# Side-chain changes in a minibinder against Imm1

The target was the immunity protein Imm1 from Saccharopolyspora.

Target sequence: MEIVEPPVESIRYPEMRAEVIDAVRSLSDLDYQRRVWIRHEYPQDGFYDDLTTNVNILFDDTCVLPEPEQRVGVVLHFSEVEAIKALGEVLDPLIGELGDASDGQYLEHPQWPEVVTRAQRAYQILSRHENR

Starting binder sequence: SREELLELIEERIEEAIEEYLEVLDEHRRKRGEEVKRGELDEEEDERYERRRQELWNFIEFLDEQRDRVLE

Predicted starting complex, target first:
């Protein structure tokens, strides 16, 4: 039997992976979102964060969503794909529904707690490897 | 030589990653300042977003070139 296994998945761009992890962490913490995204309570000068920043990192810059399997070996480990995909399955339709709505409108949506829950799971799994 | 080409590609990748991170950081800094003064500039925001996407696309292109050289 000569089934070729996928290449060993090392992270090609650990700095970009750090940005993915930070974006998932931001989505995983509702109290943080209320403080920072909504009330602009920034921890220091030069800090900024909001929903759009994190969506753009995940969907547009690194493109770990909607097809995280395409980023294995680049910024994700294979073992992380399912959790990231599960997050995208709730987040992507919500973006389609709400579009340009304010961050507050996203946080009020009935599905937002599920987005947070899936982001918490994804963050937990991503944290096992850190930037490696 | 093949080795010199690989070094050039990897150097360009490193430079592009560094630029991406600098653009992201600058974008965040300017957005934070705009929030403080209540004067959001959405057109500038879109330009930063496009620049980051361009840089990521360029990084992926260079990565493909590196893989071709390594074949």
């Amino acid at each position: 039997m000569e089934i070729v296994e996928p290449p060993v998945e090392s992270i090609r761009y650990p700095e970009m992976r750090a940005e993915v992890i930070d974006a998932v962490r931001s989505l995983s913490d509702l109290d943080y979102q209320r403080r920072v995204w909504i009330r602009h309570e920034y921890p220091q000068d030069g800090f900024y964060d909001d929903l759009t920043t994190n969506v753009n990192i995940l969907f547009d810059d690194t493109c770990v969503l909607p097809e995280p399997e395409q980023r294995v070996g680049v910024v994700l480990h294979f073992s992380e794909v399912e959790a990231i995909k599960a997050l995208g399955e709730v987040l992507d339709p919500l973006i389609g529904e709400l579009g340009d709505a304010s961050d507050g409108q996203y946080l009020e949506h009935p599905q937002w707690p599920e987005v947070v829950t899936r982001a918490q799971r994804a963050y937990q799994i991503l944290s096992r490897h850190e930037n490696r | 030589s093949r080795e010199e080409l690989l070094e050039l590609i990897e150097e360009r990748i490193e430079e592009a990653i560094e630029e991406y991170l600098e653009v992201l950081d600058e974008h965040r800094r300017k957005r934070g300042e705009e929030v403080k003064r209540g004067e959001l500039d959405e057109e500038e925001d879109e330009r930063y977003e496009r620049r980051r996407q361009e840089l990521w696309n360029f990084i992926e292109f260079l990565d493909e070139q590196r893989d071709r050289v390594l074949e």

None of these binders was made or tested, and all structures and outcomes are computed predictions.

## Round 1: Arg28→Lys + Arg31→Ala

In the binder's first helix, Arg28 formed a salt bridge with target Glu19, and both arginines rested against target Tyr48. With Arg28→Lys + Arg31→Ala, predicted binding moved upward, and the variant became the incumbent, the design on which the next changes were made.

Lys28 and Ala31 both kept contact with target Tyr48, although the salt bridge was gone. Smaller side chains may fit around that ring more easily, but neither change was tried alone.

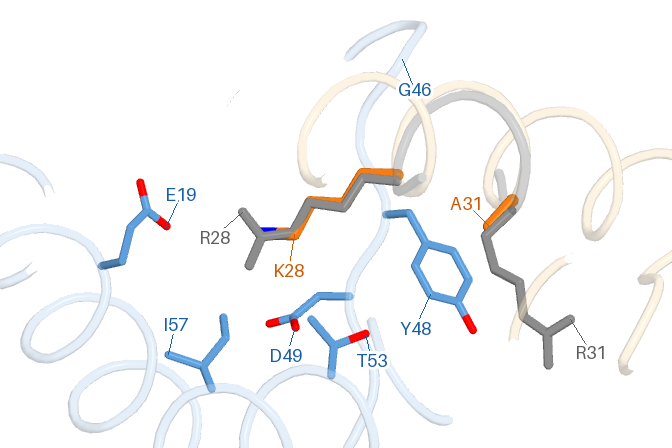
Arg28→Lys + Arg31→Ala near target Glu19 and Tyr48, with old side chains gray, new ones orange and target residues blue. Only one of the repeated predictions is pictured each time, with dashes for its possible hydrogen bonds; some don't hold up in repeat predictions, and the text doesn't count them.

## Round 2: Val35→Thr + Glu60→Trp

Binder Val35, in the first helix, lay against target His40 and Tyr48, while Glu60, in the second, paired with target Arg71. The computed effect on binding was neutral, and the incumbent stayed.

Thr35 kept only target His40. Trp60 met target Thr62, Arg71 and Val74 and hydrogen-bonded to the backbone of target Asp61, a bond that binder Trp56 lost. Gains and losses may have cancelled.

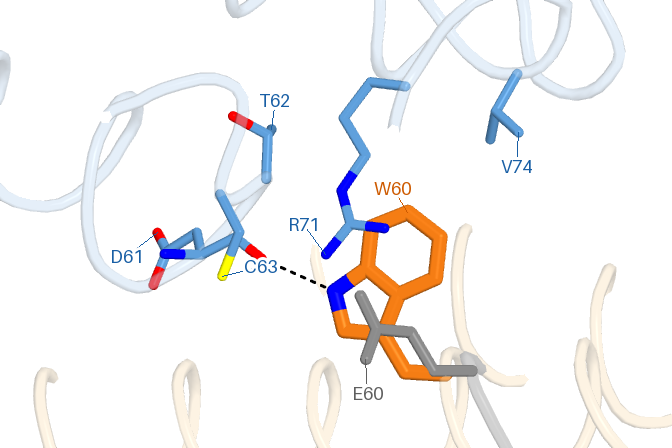
Glu60→Trp beside target Asp61, Thr62, Arg71 and Val74.

## Round 3: Ala31→Arg + Gln53→Ile

Binder Ala31 touched target Tyr48, and Gln53, in the second helix, touched target Asp60. This variant was expected to bind on par with the incumbent and was set aside.

Ile53 kept the glutamine's contact. Arg31 added a salt bridge to target Asp50 and a hydrogen bond to target Thr53, but binder Lys28 left target Tyr48. Polar contacts must repay the cost of shedding water, which may explain the lack of gain.

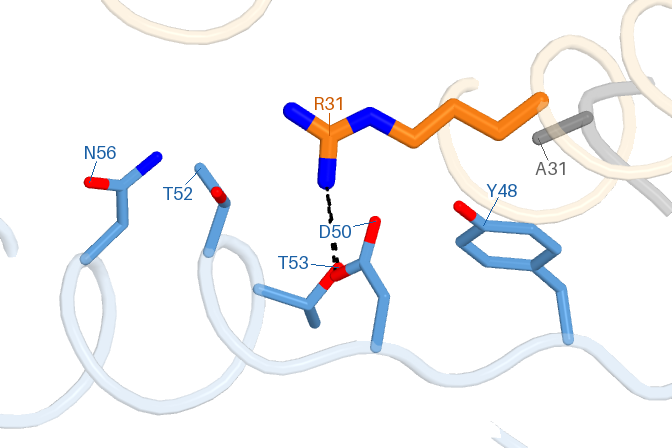
Ala31→Arg near target Tyr48, Asp50 and Thr53.

## Round 4: Leu24→Phe + Arg52→Tyr

Leu24, in the binder's first helix, sat against target Glu19 and Ile57, and Arg52, in the second, formed a salt bridge with target Asp61. Predicted binding fell steeply, and the pair was dropped.

The variant could not be placed reliably on the target. A rigid ring may have crowded the leucine's space, or the lost charge may have mattered.

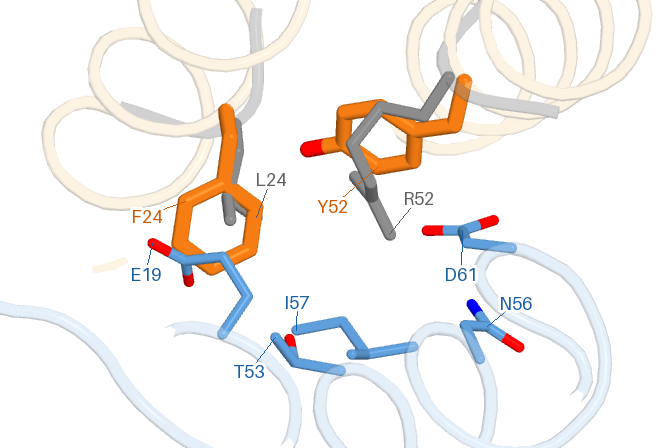
Leu24→Phe + Arg52→Tyr laid onto the earlier design's pose, near target Glu19, Ile57 and Asp61.

## Round 5: Val35→Phe + Glu60→Leu

These changes replaced the binder's valine on target His40 and Tyr48 and its glutamate opposite target Arg71. The modelled effect on binding was strongly unfavorable, so neither was kept.

Phe35 touched only target His40, Leu60 merely grazed target Arg71, and binder Lys28 lost target Tyr48. Poorer packing on that tyrosine and a salt bridge given up for little in return could both have contributed.

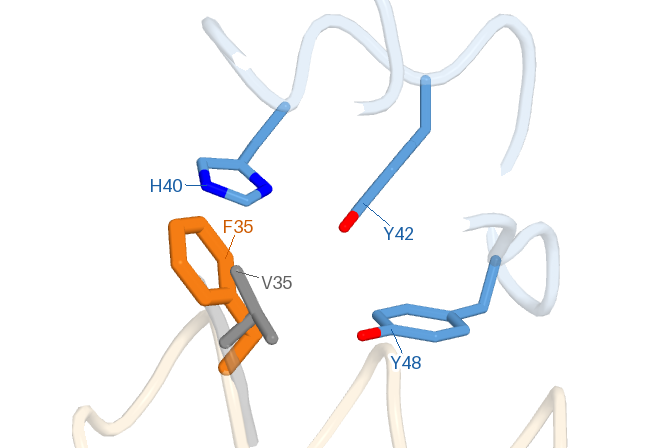
Val35→Phe beside target His40, Tyr42 and Tyr48.

## Round 6: Leu40→Lys + Glu60→Arg

Leu40, in the binder's loop, had no lasting contact with the target, whereas binder Glu60 paired with target Arg71. Binding was expected to be weaker than the incumbent's, and the variant was discarded.

Lys40 found no partner, and Arg60 only brushed target Asp60 and Cys63. Reversing the charge near target Arg71 is a plausible cause, though the loop change cannot be excluded.

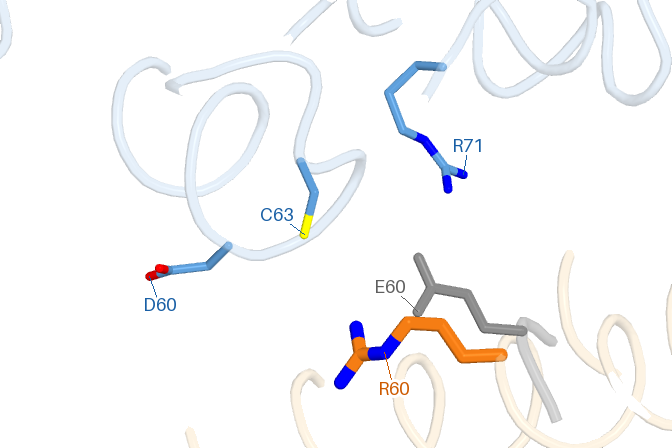
Glu60→Arg near target Asp60, Cys63 and Arg71.

## Round 7: Leu24→Thr + Val35→Tyr

Binder Leu24 leaned on target Glu19 and Ile57, and binder Val35 on target His40 and Tyr48. The binding prediction turned sharply downward, leaving the incumbent in place.

No dependable bound arrangement emerged. Threonine is shorter and more polar than leucine, and tyrosine is much larger than valine, so either could have spoiled the first helix's fit.

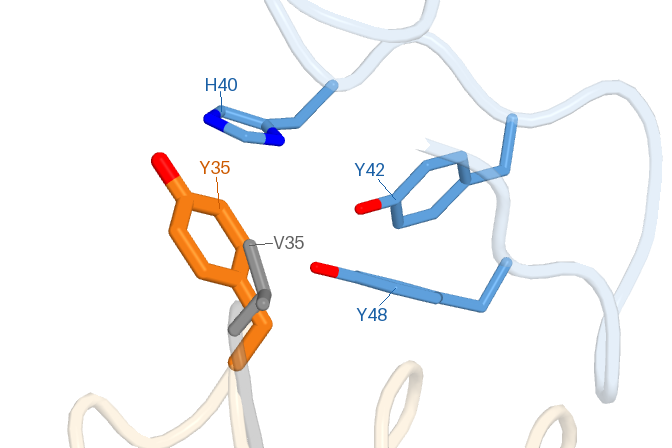
Val35→Tyr with target His40, Tyr42 and Tyr48.

## Round 8: Gln53→Arg

Binder Gln53 lay against target Asp60. Gln53→Arg had essentially no predicted effect on binding and was not adopted.

Despite its complementary charge, Arg53 only skimmed target Asp60 and Asp61. A flexible side chain at the rim may be as well served by water as by a nearby acid.

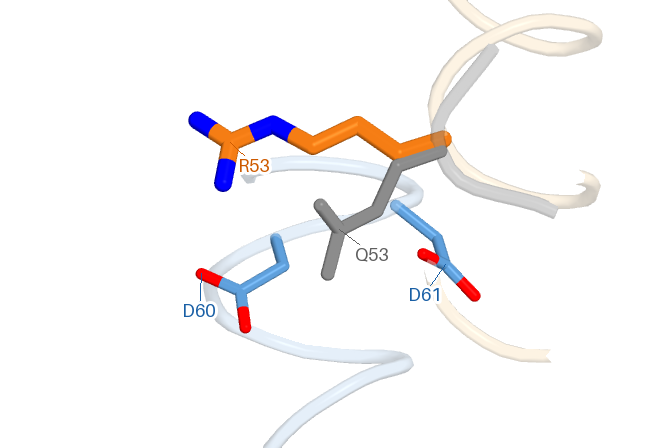
Gln53→Arg beside target Asp60 and Asp61.

## Round 9: Glu60→Phe + Asp63→His

In the binder's second helix, Glu60 paired with target Arg71, while Asp63 paired with target Arg12 and hydrogen-bonded to target Tyr13. This variant was expected to bind more strongly, and it became the incumbent.

Phe60 lay against target Arg71. His63 kept the hydrogen bond and rested on target Tyr13 and Val74, while binder Glu10 picked up a salt bridge to target Arg12. Rings can pack well on both arginine and nonpolar groups, which may explain the gain, but the credit belongs to the pair.

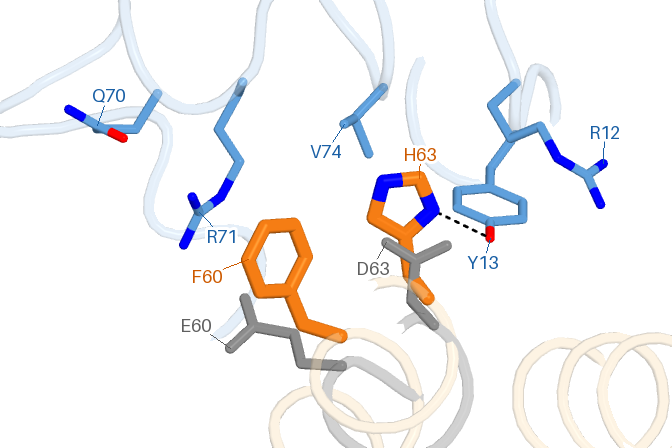
Glu60→Phe + Asp63→His near target Arg12, Tyr13, Arg71 and Val74.

## Round 10: Lys36→Glu

Lys36, late in the binder's first helix, formed a salt bridge with target Asp45. Predicted binding moved in neither direction, so the lysine stayed.

Glu36 made no persistent contact. Since even a charge reversal was tolerated, this bridge probably contributed little.

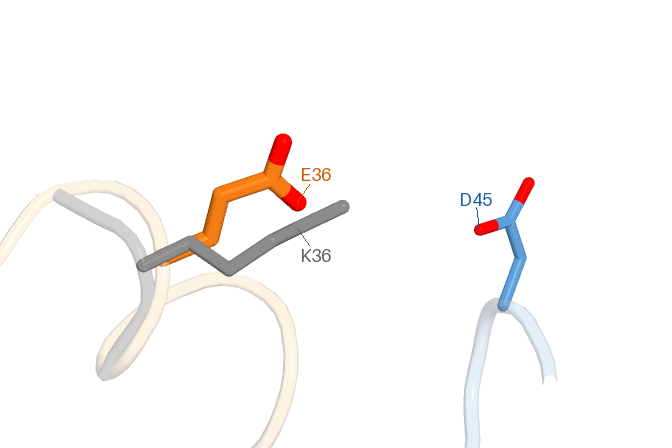
Lys36→Glu near target Asp45.

## Round 11: Glu14→Gln + Asp25→Ser

Neither Glu14 nor Asp25, both in the binder's first helix, touched the target consistently. The computed effect on binding was negligible, and the incumbent was retained.

Gln14 gained a hydrogen bond to target Glu15, while Ser25 remained free. The new bond may simply have replaced one to water.

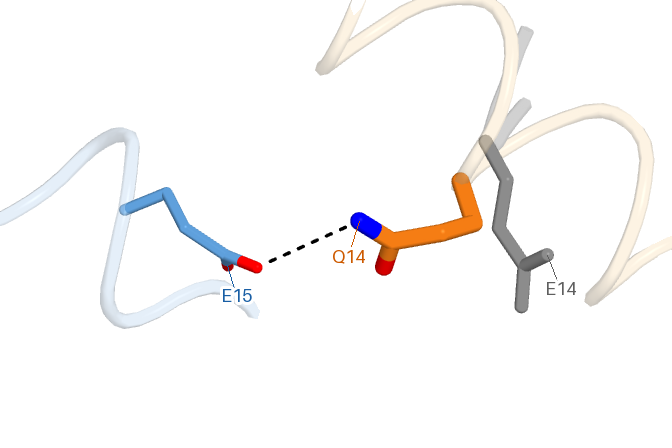
Glu14→Gln beside target Glu15.

## Round 12: Glu10→Arg + Arg29→Tyr

In the binder's first helix, Glu10 paired with target Arg12, and Arg29 rested on target Gly46. Expected binding was much weaker than the incumbent's, and the pair was rejected.

Tyr29 still met target Gly46, but Arg10 had no partner, and binder Glu33 now lay near the similarly charged target Asp45. The lost bridge and added repulsion offer a likely explanation, without separating the two changes.

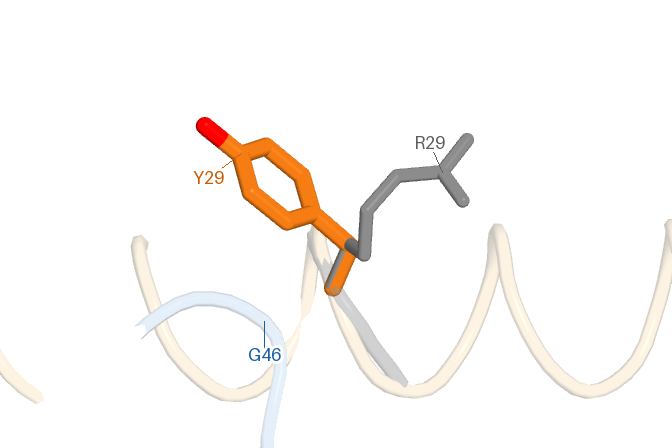
Arg29→Tyr beside target Gly46.

## Round 13: Ile17→Trp + Val35→Ile

Ile17, in the binder's first helix, nestled against target Tyr13 and Met16, and binder Val35 against target His40 and Tyr48. Modelled binding dropped far below that of the incumbent, which stayed.

The variant's position on the target was uncertain. Crowding by tryptophan is an obvious suspect, although the slightly larger Ile35 may also have fitted poorly.

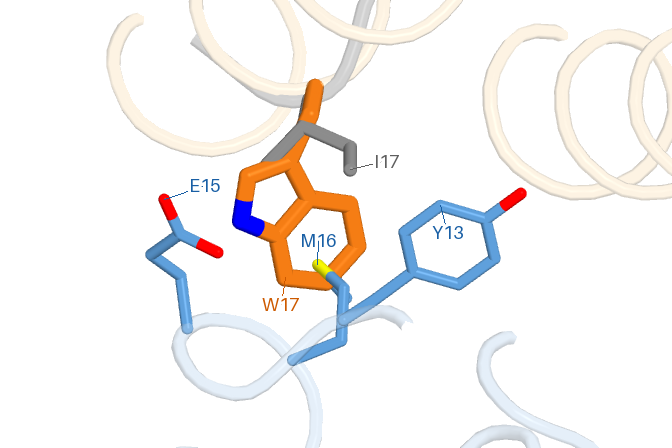
Ile17→Trp laid onto the earlier design's pose, near target Tyr13, Glu15 and Met16.

## Round 14: Leu24→Gln + Ala31→Val

Binder Leu24 contacted target Glu19 and Ile57, and binder Ala31 contacted target Tyr48. The predicted effect on binding was very unfavorable, and neither change was carried forward.

Gln24 hydrogen-bonded to target Glu19 but lost target Ile57, while Val31 stayed on target Tyr48. A polar bond was probably a poor substitute for leucine's nonpolar packing, and valine's lower helix propensity may have added to the cost.

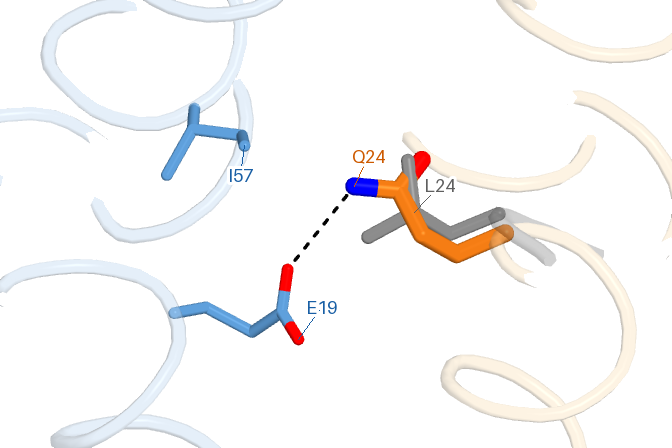
Leu24→Gln beside target Glu19 and Ile57.

## Round 15: Tyr20→Thr

Tyr20, in the binder's first helix, lay against target Met16 and Asp61 and hydrogen-bonded to the latter. The variant was expected to bind far more weakly than the incumbent and was dropped.

No trustworthy bound structure was found. This single change points directly to the tyrosine's importance, presumably because threonine can neither fill the ring's space nor carry a hydroxyl as far.

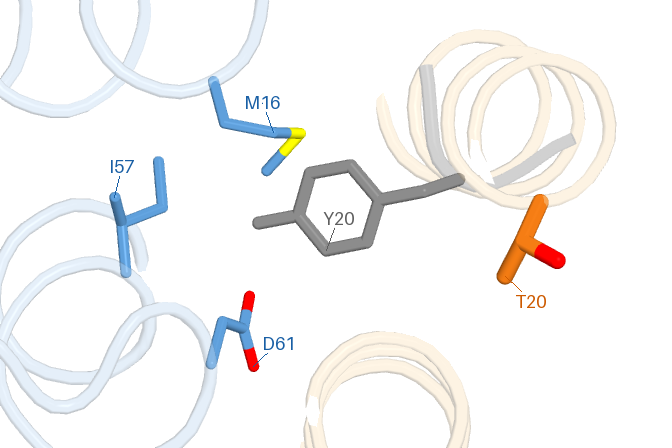
Tyr20→Thr laid onto the earlier design's pose, near target Met16, Ile57 and Asp61.

## Round 16: Lys28→Trp + Phe60→Ser

Binder Lys28 rested on target Tyr48, and binder Phe60 on target Arg71. Predicted binding went steeply downward, so both original residues were kept.

The variant had no reliable placement from which to read contacts. Excess bulk at binder position 28, the missing ring at 60, or both could have been responsible.

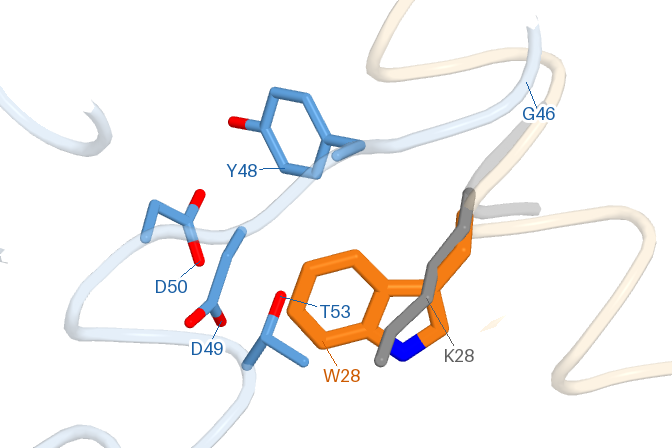
Lys28→Trp laid onto the earlier design's pose, near target Gly46, Tyr48 and Thr53.

## Round 17: Trp56→Gly

Trp56, in the binder's second helix, touched target Met16, Asp61 and Thr62 and hydrogen-bonded to the backbone of that aspartate. The computed effect on binding was favorable, and the variant became the incumbent.

Gly56 hardly reached target Asp61, but its neighbors gained packing: binder Arg52 on target Asp61, binder Ile59 on target Met16, and binder Phe60 on target Thr62. Removing the large ring may have let the helix settle closer, outweighing glycine's usual cost to helix stability.

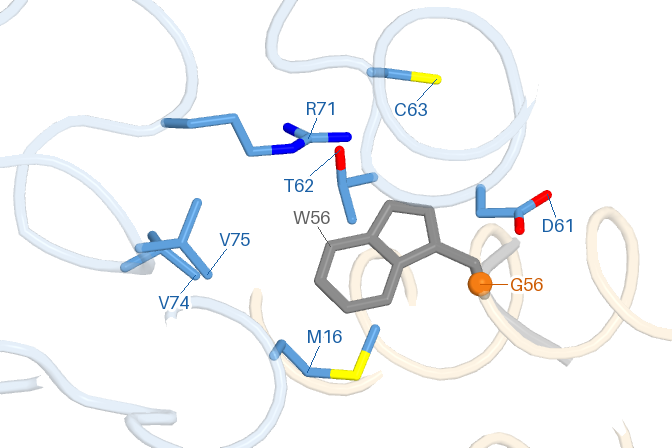
Trp56→Gly near target Met16, Asp61 and Thr62.

## Round 18: Glu49→Arg

Glu49, in the binder's second helix, hydrogen-bonded to target Asn56. Binding was expected to be about equal to the incumbent's, and the change was not kept.

Arg49 made only glancing contact with target Thr52 and Asn56, suggesting that the hydrogen bond was dispensable.

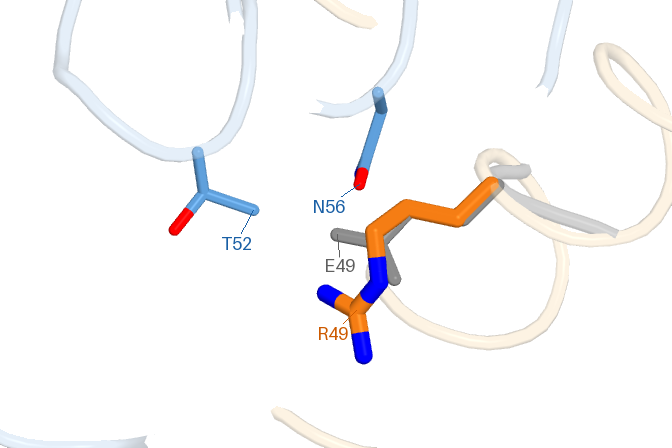
Glu49→Arg beside target Thr52 and Asn56.

## Round 19: Arg52→Lys + Gln53→Ile

Binder Arg52 formed a salt bridge with target Asp61, and binder Gln53 touched target Asp60. Predicted binding held level, and the incumbent stayed.

Both new residues preserved those contacts, so lysine apparently supplied the charge adequately. Elsewhere, binder Glu49 gained a hydrogen bond to target Thr53, and binder Leu24 lost target Ile57, a contact that evidently could be spared in this setting.

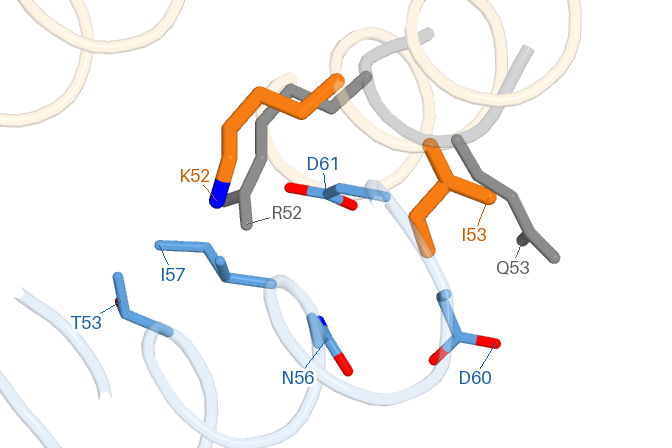
Arg52→Lys + Gln53→Ile near target Thr53, Ile57, Asp60 and Asp61.

## The final design and what Imm1 wants

The best design came from round 17 and carried Arg28→Lys + Arg31→Ala + Trp56→Gly + Glu60→Phe + Asp63→His. It was predicted to bind far better than the starting design, with a confidently modelled interface.

Final binder sequence: SREELLELIEERIEEAIEEYLEVLDEHKRKAGEEVKRGELDEEEDERYERRRQELGNFIFFLHEQRDRVLE

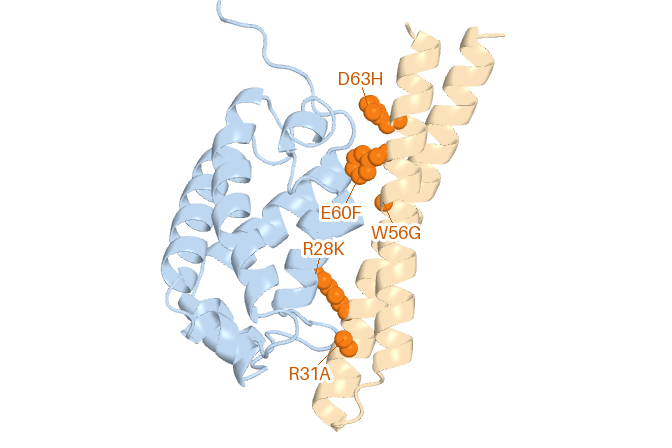
The whole final complex, with the target pale blue, the binder pale orange and side chains that differ from the start as orange spheres.

On the binder's first helix, the predictions favor Tyr20 against target Met16 and Asp61, flanked by medium-sized nonpolar residues at 17 and 24. Around target Tyr48, they favor binder Lys28 with Ala31, and a compact residue such as valine at 35. On the second helix, they favor glycine over tryptophan at 56, together with rings at 60 and 63 facing target Arg71, Val74 and Tyr13. The binder charges that seem worth keeping are a negative one at 10, for target Arg12, and a positive one at 52, for target Asp61. Binder positions 14, 25, 36, 49 and 53 tolerated the changes tried.

The clearest thing to avoid is shortening binder Tyr20 to threonine. On the less certain evidence of paired changes, the predictions also discourage large rings at binder positions 17, 24, 28 and 35, polar residues at 24, and arginine at 10 or 60. Overall, they favor a close fit of both helices over extra polar contacts at the rim.